# Nanobody variants against a Synechococcus sulfotransferase domain-containing protein

The nanobody covered a surface of several helices, a short stretch of strand and adjoining loops on its target, a sulfotransferase domain-containing protein from an unclassified Synechococcus. All structures and binding changes described here were computed, and none was measured.

Target sequence: MMQKTTLPKVFVIGHHKIATRSIHQLFKVDGYKSIHWKGGRIAETMLKNMRMSQPLLKGIESACVYSDMEYLHDDGEFFYGHRLFPILDLQYPGSIFIFNTRNLDSWIKSQLAHKSKKSGLYVRRIRKGLKTIYPGRKIKNRDVIKMWRRTWQQHEDEVNRYFSGKSNLLRVNIESVESKKQLISSLRTFGYELTSDDLPYVGATPKKRKISSRHGKSAD

Starting nanobody: QVQLQESGGGLVQAGGSLRLSCAASGFTFSSYIMGWYRQAPGKEREFVAWILNPRYIYYADSVKGRFTISRDNAKNTVYLQMNSLKPEDTAVYYCAREPPLNIFDQTYWGQGTQVTVSS

Computed backbone of the complex, before any changes:
């Protein structure tokens, strides 16, 4: 009998640019099936399933860990799949949620600096999407920053309200060594046999030395 | 412009039932999560239920099993069937349109309907 079903699913529900790839790698290096962003396909699958009245993770339910459930299409369409955490909790009972945070002003700076060779600046693509929603408005970076601050506060408030009195939320401040160690300790109590004592540092890992001359798309 | 109008509130004895309705206009109704919240005197507004479709329904623990949320997209109307009512369910009940999932924005609120459950 396979024992896969004894491990709880794990959902990383903080925003991208808050170490979601490091959290993904934490599980992946120990052989757990972890999926991260997938070029927006996780979020896109969730949105399609929701619209078709299917379980959110239909077609990707075999994974244990899900992170970076955000989607920004080249035409400016965007979607925050991690906002659906109450529905994920309902549809996948026993799941554990990781709420990853960092300094807000630093996160805003990271969002503004975020770019890919193919699509350019992330903030420009967000402005394009906002123009679709608010036609005729002049959308500047300061308007996006206001939206990001509102998004941050609203999401934190919703997480705090929903998980009040519940035991299945794990918080991590990715800027705190102690907080990261506590996260790993907590995950072990749920049966995850993690060999790392800290979150992997993605920006300087040996995997950046891959032979491929083609630059892949910037993922969170 | 977004408009939400609740109806169906009233006075009912404990153990009784009420059905609230919320007529919506000014937006593509079927694309939004609709919700019910309530606010008792002196308390903060609290979540009661959400619905997008029959598979995407979520309830507060305090009402689970007693309340049923539903929607009729052809009538642009969301409902809250409240059974086995208790005095602690006494509150103003607000219909809500949640922000679109593709953007965090403000929640839109109706004007509210009073529900009073006598002991």
């Amino acid at each position: 009998m396979m024992q896969k079903t004894t491990l709880p699913k794990v959902f990383v529900i903080g925003h991208h640019k808050i170490a979601t790839r490091s959290i993904h790698q934490l599980f992946k290096v120990d052989g757990y099936k972890s999926i991260h962003w997938k070029g927006g396909r996780i979020a896109e699958t969730m949105l399609k399933n929701m619209r078709m009245s299917q379980p959110l993770l239909k077609g990707i339910e075999s994974a244990c860990v899900y992170s970076d459930m955000e989607y920004l299409h080249d035409d400016g369409e965007f979607f925050y799949g991690h906002r659906l955490f109450p529905i994920l909790d309902l549809q996948y009972p026993g799941s554990i949620f990781i709420f990853n945070t960092r300094n807000l002003d630093s996160w805003i700076k990271s969002q503004l600096a975020h770019k890919s060779k193919k699509s350019g600046l992330y903030v420009r693509r967000i402005r394009k999407g906002l123009k679709t929603i608010y036609p005729g408005r002049k959308i500047k970076n300061r308007d996006v920053i206001k939206m990001w601050r509102r998004t941050w506060q609203q999401h934190e408030d919703e997480v705090n309200r929903y998980f009040s009195g519940k035991s299945n939320l794990l918080r991590v401040n990715i800027e705190s060594v102690e907080s990261k160690k506590q996260l790993i300790s907590s995950l072990r109590t749920f049966g995850y046999e993690l060999t790392s004592d800290d979150l992997p540092y993605v920006g300087a890992t040996p995997k950046k030395r891959k032979i491929s001359s083609r630059h892949g798309k910037s993922a969170d | 412009q977004v408009q939400l109008q609740e109806s169906g509130g009233g006075l009912v004895q404990a153990g009784g039932s009420l059905r609230l309705s919320c007529a919506a206009s000014g937006f593509t109704f079927s694309s939004y999560i609709m919700g019910w919240y309530r606010q008792a005197p002196g308390k903060e507004r609290e979540f009661v239920a959400w619905i997008l479709n029959p598979r995407y329904i979520y309830y507060a623990d305090s009402v689970k099993g007693r309340f049923t949320i539903s929607r009729d997209n052809a009538k642009n109307t969301v409902y809250l069937q409240m059974n086995s009512l208790k005095p602690e369910d006494t509150a103003v009940y607000y219909c809500a349109r949640e922000p679109p999932l593709n953007i965090f924005d403000q929640t839109y609120w109706g004007q509210g309907t009073q529900v009073t459950v006598s002991s």

Numbering is sequential along each chain and follows no antibody scheme. At the start, the binder's CDR2 lay against target Met50, the loop from Ser53 to Leu56, and helical Pro86 and Ile87. CDR3 reached the target strand from Phe78 to Tyr80 and nearby helices, while framework Asp61 paired with target Lys166.

## Y56N

The CDR2 replacement Y56N was predicted to be deleterious. Binder Tyr56 had rested against target Met50, Leu56 and Ile87 and hydrogen-bonded to the backbone of Gln54 and Leu56. The variant could not be placed reliably, but asparagine was probably too small and polar to fill that site. The starting sequence remained the working design.

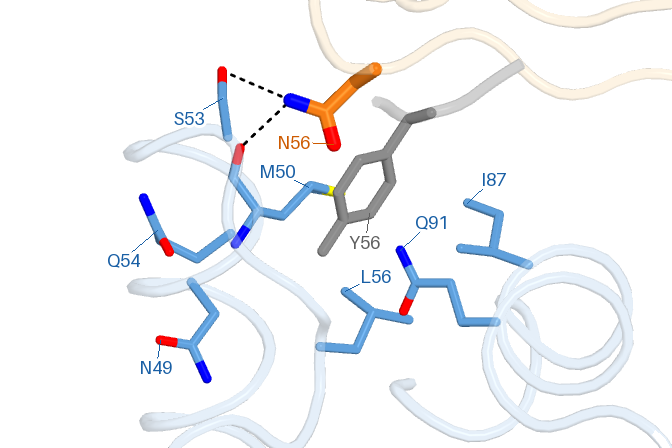
Y56N, with the old side chain gray, the new one orange, and target residues including Met50, Leu56 and Ile87 blue. Here and below, any dashes link polar atoms that lie close in one sampled model; only those that persist from model to model count as bonds in the text.

## P100K

P100K, in CDR3, came out far ahead in the prediction. Binder Pro100 had only grazed target Arg83, whereas lysine formed a salt bridge with target Glu158, which plausibly outweighed the like charge of Arg83 close by. The pose shifted: binder Asn102 gained a hydrogen bond to the target Gly76 backbone, and binder Leu101 lost its backbone bond to target Tyr80. This became the working design.

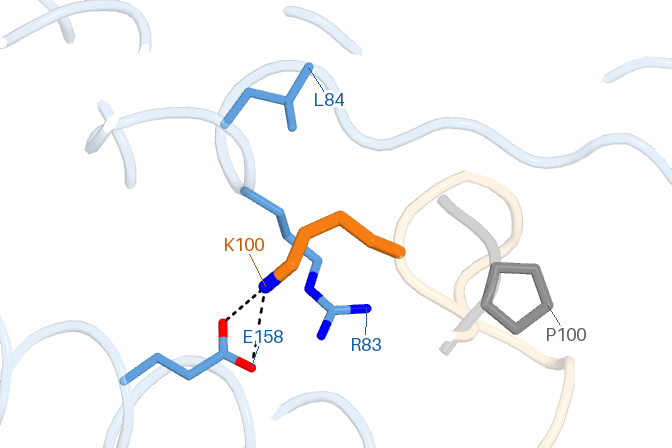
P100K with target Arg83, Leu84 and Glu158.

## Y56W and N102H

With Y56W in CDR2 and N102H in CDR3, the design was much less likely to bind, by the model, and was set aside. Binder Tyr56 had by now added a hydrogen bond to target Gln91, and binder Asn102 had engaged target Gly76 and Phe78. The larger rings may have fitted poorly, but no dependable pose emerged, and the two effects could not be separated.

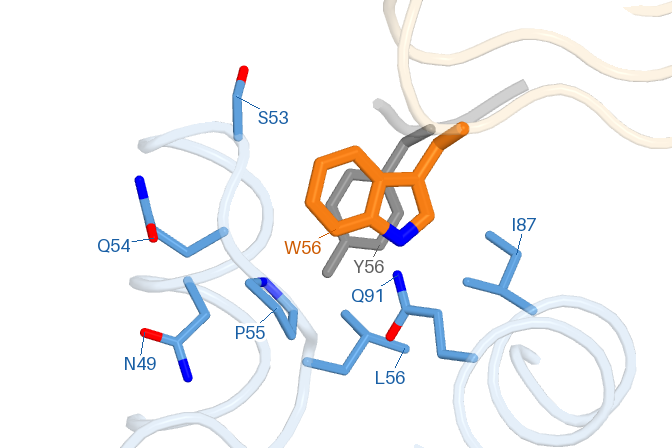
Y56W with target Gln54, Leu56, Ile87 and Gln91.

## K100E

The charge reversal K100E was expected to hurt greatly. Binder Glu100 lost the salt bridge to target Glu158 and made little contact with target Arg83, despite their opposite charges. This suggested that Glu158 was the more useful partner, and one that an acid might repel. The working design kept lysine.

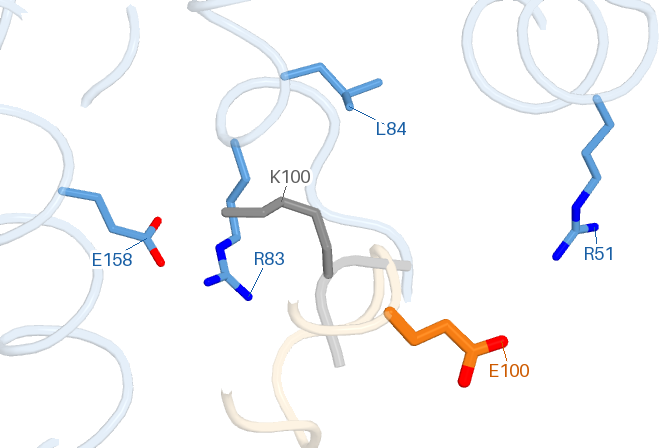
K100E with target Arg51, Arg83, Leu84 and Glu158.

## E98D and Q106P

Together, the CDR3 replacements E98D and Q106P were predicted to be beneficial, and both were carried forward. Neither acid at binder position 98 held a steady target contact, and position 106 only brushed target Tyr134 before and after. Elsewhere, binder Asn102 traded packing against target Phe78 for a hydrogen bond to its backbone, and binder Ile103 reached target Met147, while binder Phe104 lost target Tyr134 and Trp148. The loop may have settled differently, though neither replacement could be credited alone.

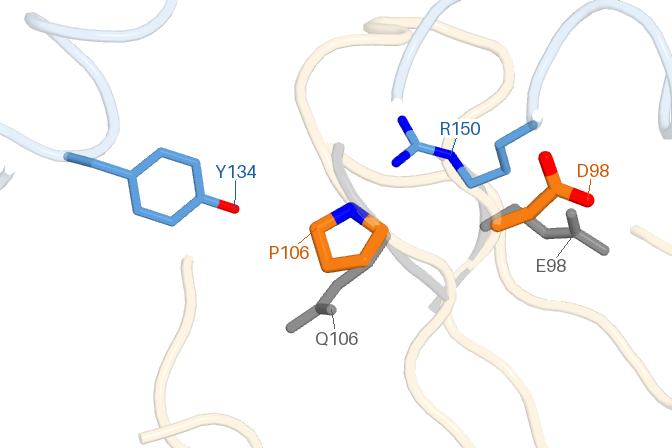
Q106P and E98D with target Tyr134 and Arg150.

## K100I

K100I came out behind in the prediction and was dropped. Binder Lys100 had lain along target Arg83 and paired with Glu158, while isoleucine merely skimmed target Arg83 and Leu84. Relieving the like-charge contact apparently did not repay the loss of the salt bridge.

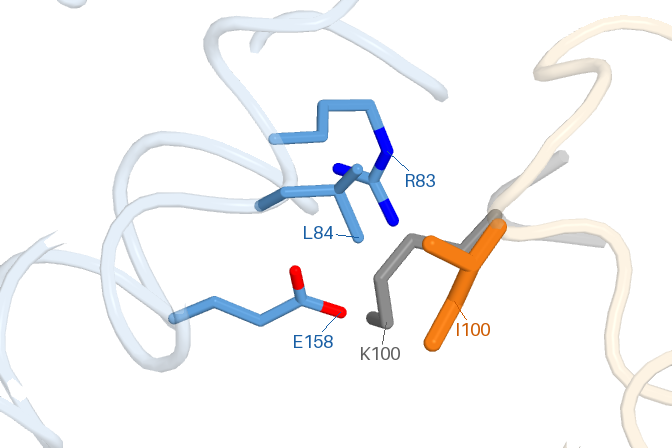
K100I with target Arg83, Leu84 and Glu158.

## L52Y

In CDR2, L52Y made the design more likely to bind, by the model. Binder Leu52 had contacted target Met50, and tyrosine extended that contact to Arg51, presumably because its broad ring covered more of the helix. Binder Ile33 and Trp50 also closed onto target Met50, although binder Asn53 lost its hydrogen bond to target Ser53. Tyr52 joined the working design.

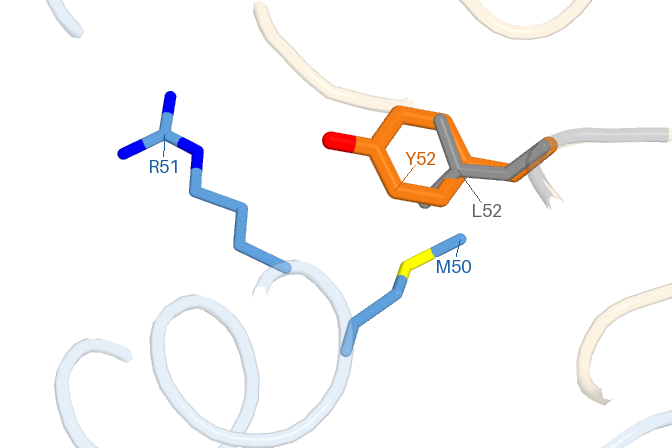
L52Y with target Met50 and Arg51.

## R55H

R55H, also in CDR2, was predicted to be neutral. Binder Arg55 had stretched along target Ser53, Gln54 and Pro55 and hydrogen-bonded to the Ser53 backbone. Histidine kept only the packing against Ser53, but binder Asn53 regained its bond to that residue, perhaps in compensation. The working design was unchanged.

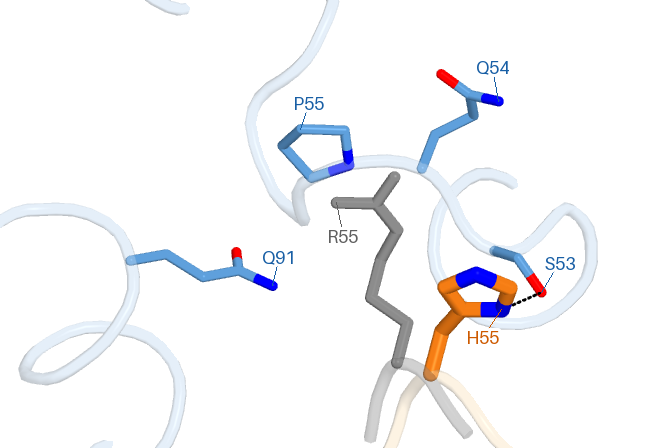
R55H with target Ser53, Gln54 and Pro55.

## I103L

The CDR3 replacement I103L was expected neither to help nor to hurt, and was not adopted. Like isoleucine, binder Leu103 made a backbone-to-backbone hydrogen bond with target Phe78 and nestled against Phe78, Tyr80 and Thr151. It gave up contacts with target Met147 and Arg150, which suggested that the strand pairing and remaining packing sufficed.

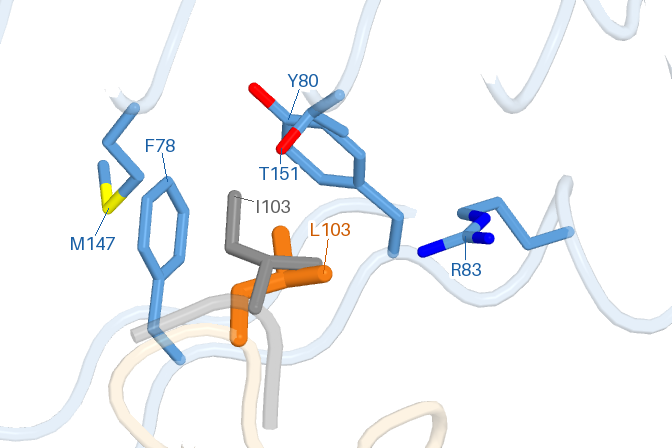
I103L with target Phe78, Tyr80, Met147 and Thr151.

## N102L

N102L, in CDR3, was predicted to be strongly deleterious. Binder Asn102 had hydrogen-bonded to the backbone of target Gly76 and Phe78 and leaned on Glu77. Leucine, whose side chain cannot form hydrogen bonds, ended up just brushing target Gln154. The binder shifted and lost its salt bridges to target Glu158 and Lys166, as though asparagine had held CDR3 in register. The working design kept Asn102.

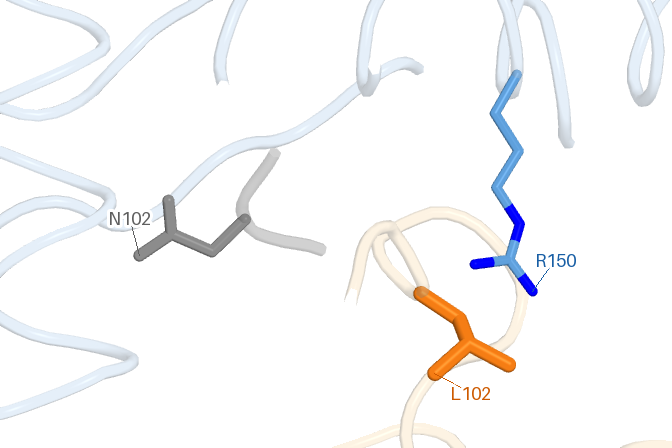
N102L with target Arg150, the old binder laid onto the new pose.

## R55S

R55S came out level in the prediction and was not kept. Binder Ser55 touched target Ser53 but lacked arginine's backbone bond and its reach to target Gln54 and Pro55. Binder Asn53 again bonded to target Ser53, and a long side chain seemed unnecessary at position 55.

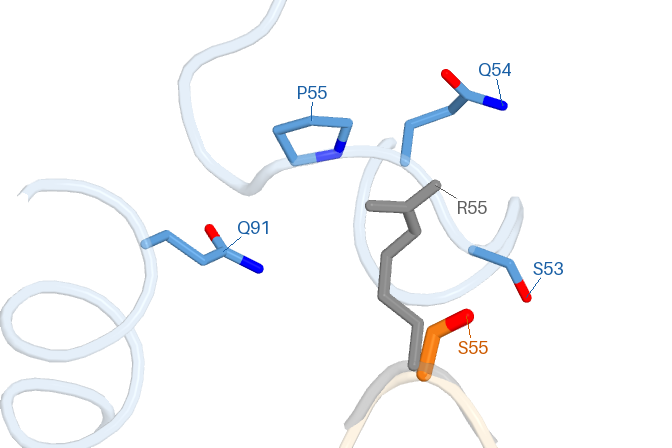
R55S with target Ser53, Gln54 and Pro55.

## N102E

By the model, N102E left the design far less likely to bind, so asparagine stayed. Binder Glu102 lost the bonds to target Gly76 and Phe78, making a backbone hydrogen bond to target Arg150 in a shifted pose. Binder Trp50 and Leu101 came off target Met50, and the salt bridge to target Lys166 broke. Glutamate's carboxylate cannot donate hydrogen bonds as an amide does, and target Glu77 may also have repelled it.

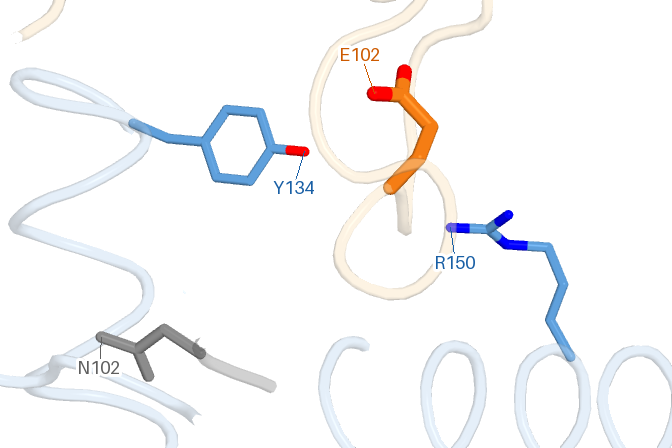
N102E with target Tyr134 and Arg150, the old binder laid onto the new pose.

## Y52D and K100V

Combining Y52D with K100V was expected to hurt severely, and neither was carried forward. Binder Tyr52 had covered target Met50 and Arg51, and binder Lys100 had paired with target Glu158. The variant's placement was too uncertain to show new contacts. Losing both the ring and the positive charge was a plausible cause, with the share of each unknown.

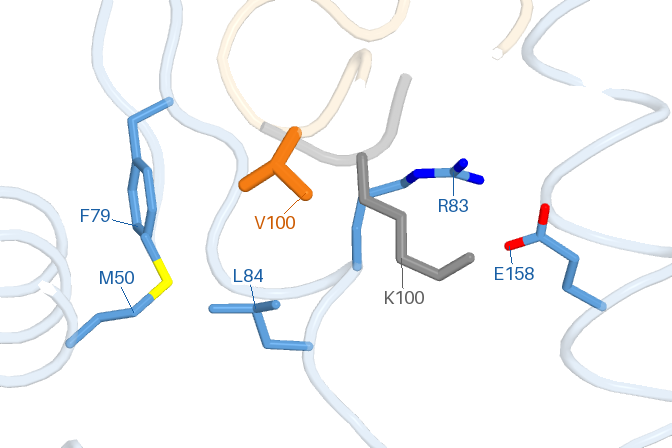
K100V with target Met50, Phe79, Arg83, Leu84 and Glu158.

## R55V

With R55V, the design was about as likely to bind as before, by the model. Binder Val55 retained only the packing against target Ser53, which also gained contacts from binder Asn53 and Tyr56. A small hydrophobic residue thus appeared acceptable, but the working design kept arginine.

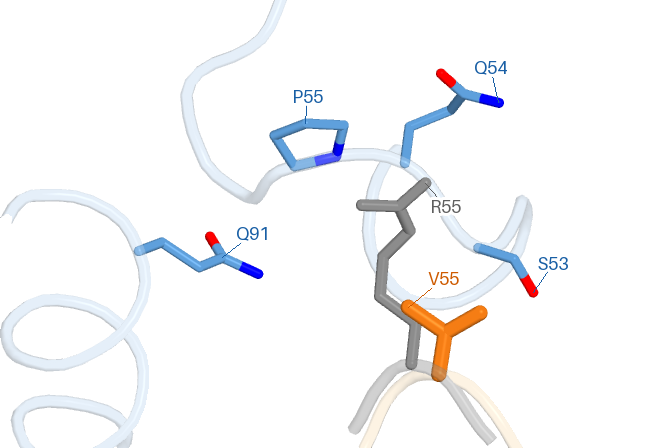
R55V with target Ser53, Gln54 and Pro55.

## I57L

The prediction for I57L, in CDR2, was neutral. Binder Ile57 had made glancing contact with target Ile87 and Leu90, and leucine did so with Ile87 alone. This peripheral position probably had little to gain or lose from so mild a change, and isoleucine stayed.

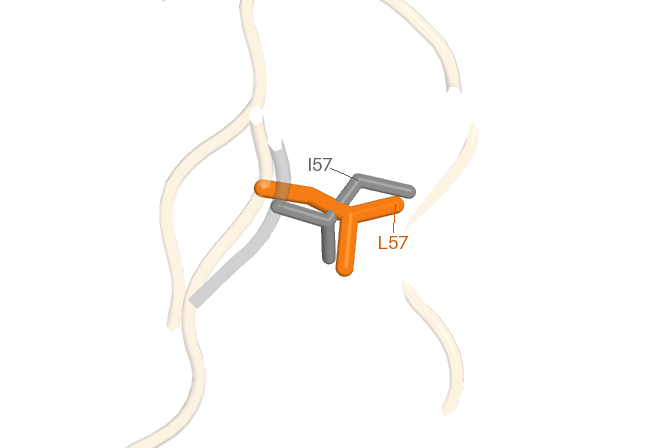
I57L, with no target residue near enough to be drawn.

## R55Q

R55Q was expected to make no real difference and was not adopted. Binder Gln55 sat against target Ser53 without arginine's other contacts, while binder Asn53 and Tyr56 picked up contacts with that serine. The positive charge again seemed dispensable.

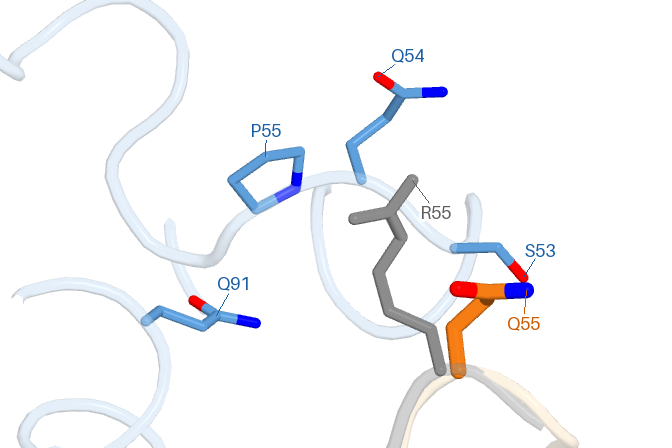
R55Q with target Ser53, Gln54 and Pro55.

## P99N

P99N, in CDR3, came out behind the working design in the prediction and was dropped. Binder Pro99 had scarcely reached target Gln154, and asparagine lay just as loosely by target Phe78 and Ile133. The pose moved, however, separating binder Asp61 from target Lys166 and binder Lys100 from target Arg83. Proline's rigid backbone may have been shaping the loop.

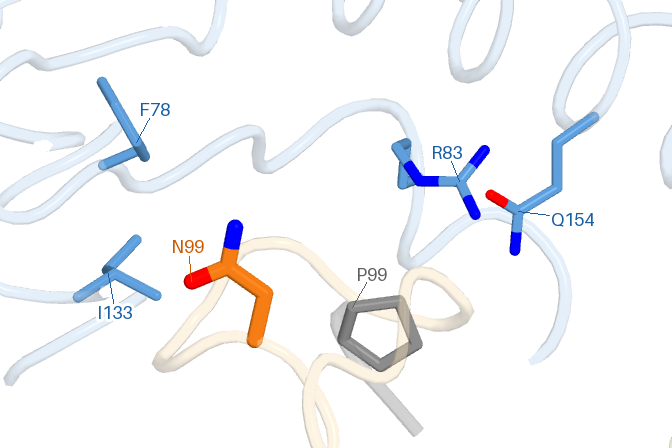
P99N with target Phe78, Arg83, Ile133 and Gln154.

## The final design: L52Y, E98D, P100K and Q106P

The best design of the series carried these four replacements. It came out far ahead of the start in the prediction, and its interface was modelled with confidence.

Final nanobody: QVQLQESGGGLVQAGGSLRLSCAASGFTFSSYIMGWYRQAPGKEREFVAWIYNPRYIYYADSVKGRFTISRDNAKNTVYLQMNSLKPEDTAVYYCARDPKLNIFDPTYWGQGTQVTVSS

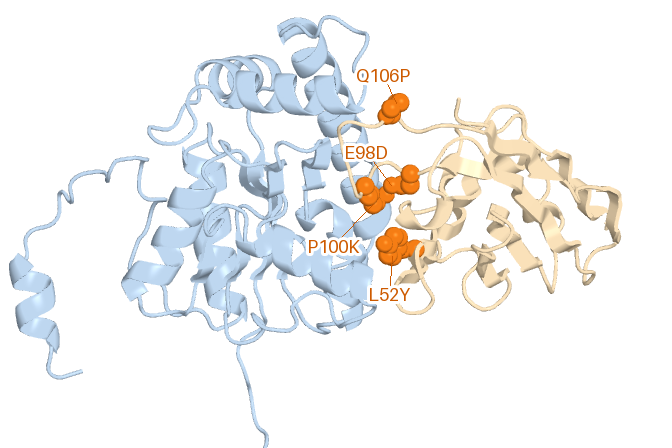
The whole final complex, with the target pale blue, the binder pale orange, and side chains that differ from the start as orange spheres.

## What this target wants from a binder

In CDR3, the predictions favored lysine at binder position 100, pairing with target Glu158, and asparagine at 102, bonding to the backbone of target Gly76 and Phe78. Either isoleucine or leucine suited position 103 along the target strand. Binder Leu101 covered target Met50 and Phe79, and binder Phe104 filled a hydrophobic site including target Leu72, Ile126, Leu130 and Met147, though neither was varied.

In CDR2, they favored tyrosine at 52, over target Met50 and Arg51, and at 56, where it combined packing with hydrogen bonds to the target loop. Binder Trp50, Tyr58 and framework Asp61 added contacts whose importance went untested. Position 55 tolerated every residue tried, and 57 accepted leucine.

The predictions argued against shrinking binder Tyr56 to asparagine, putting proline, an acid or an aliphatic residue at 100, and exchanging Asn102 for leucine or glutamate. They also favored keeping Pro99 and the Asp98 and Pro106 pair, which had little direct contact and may have held CDR3 in a shape that fitted this surface.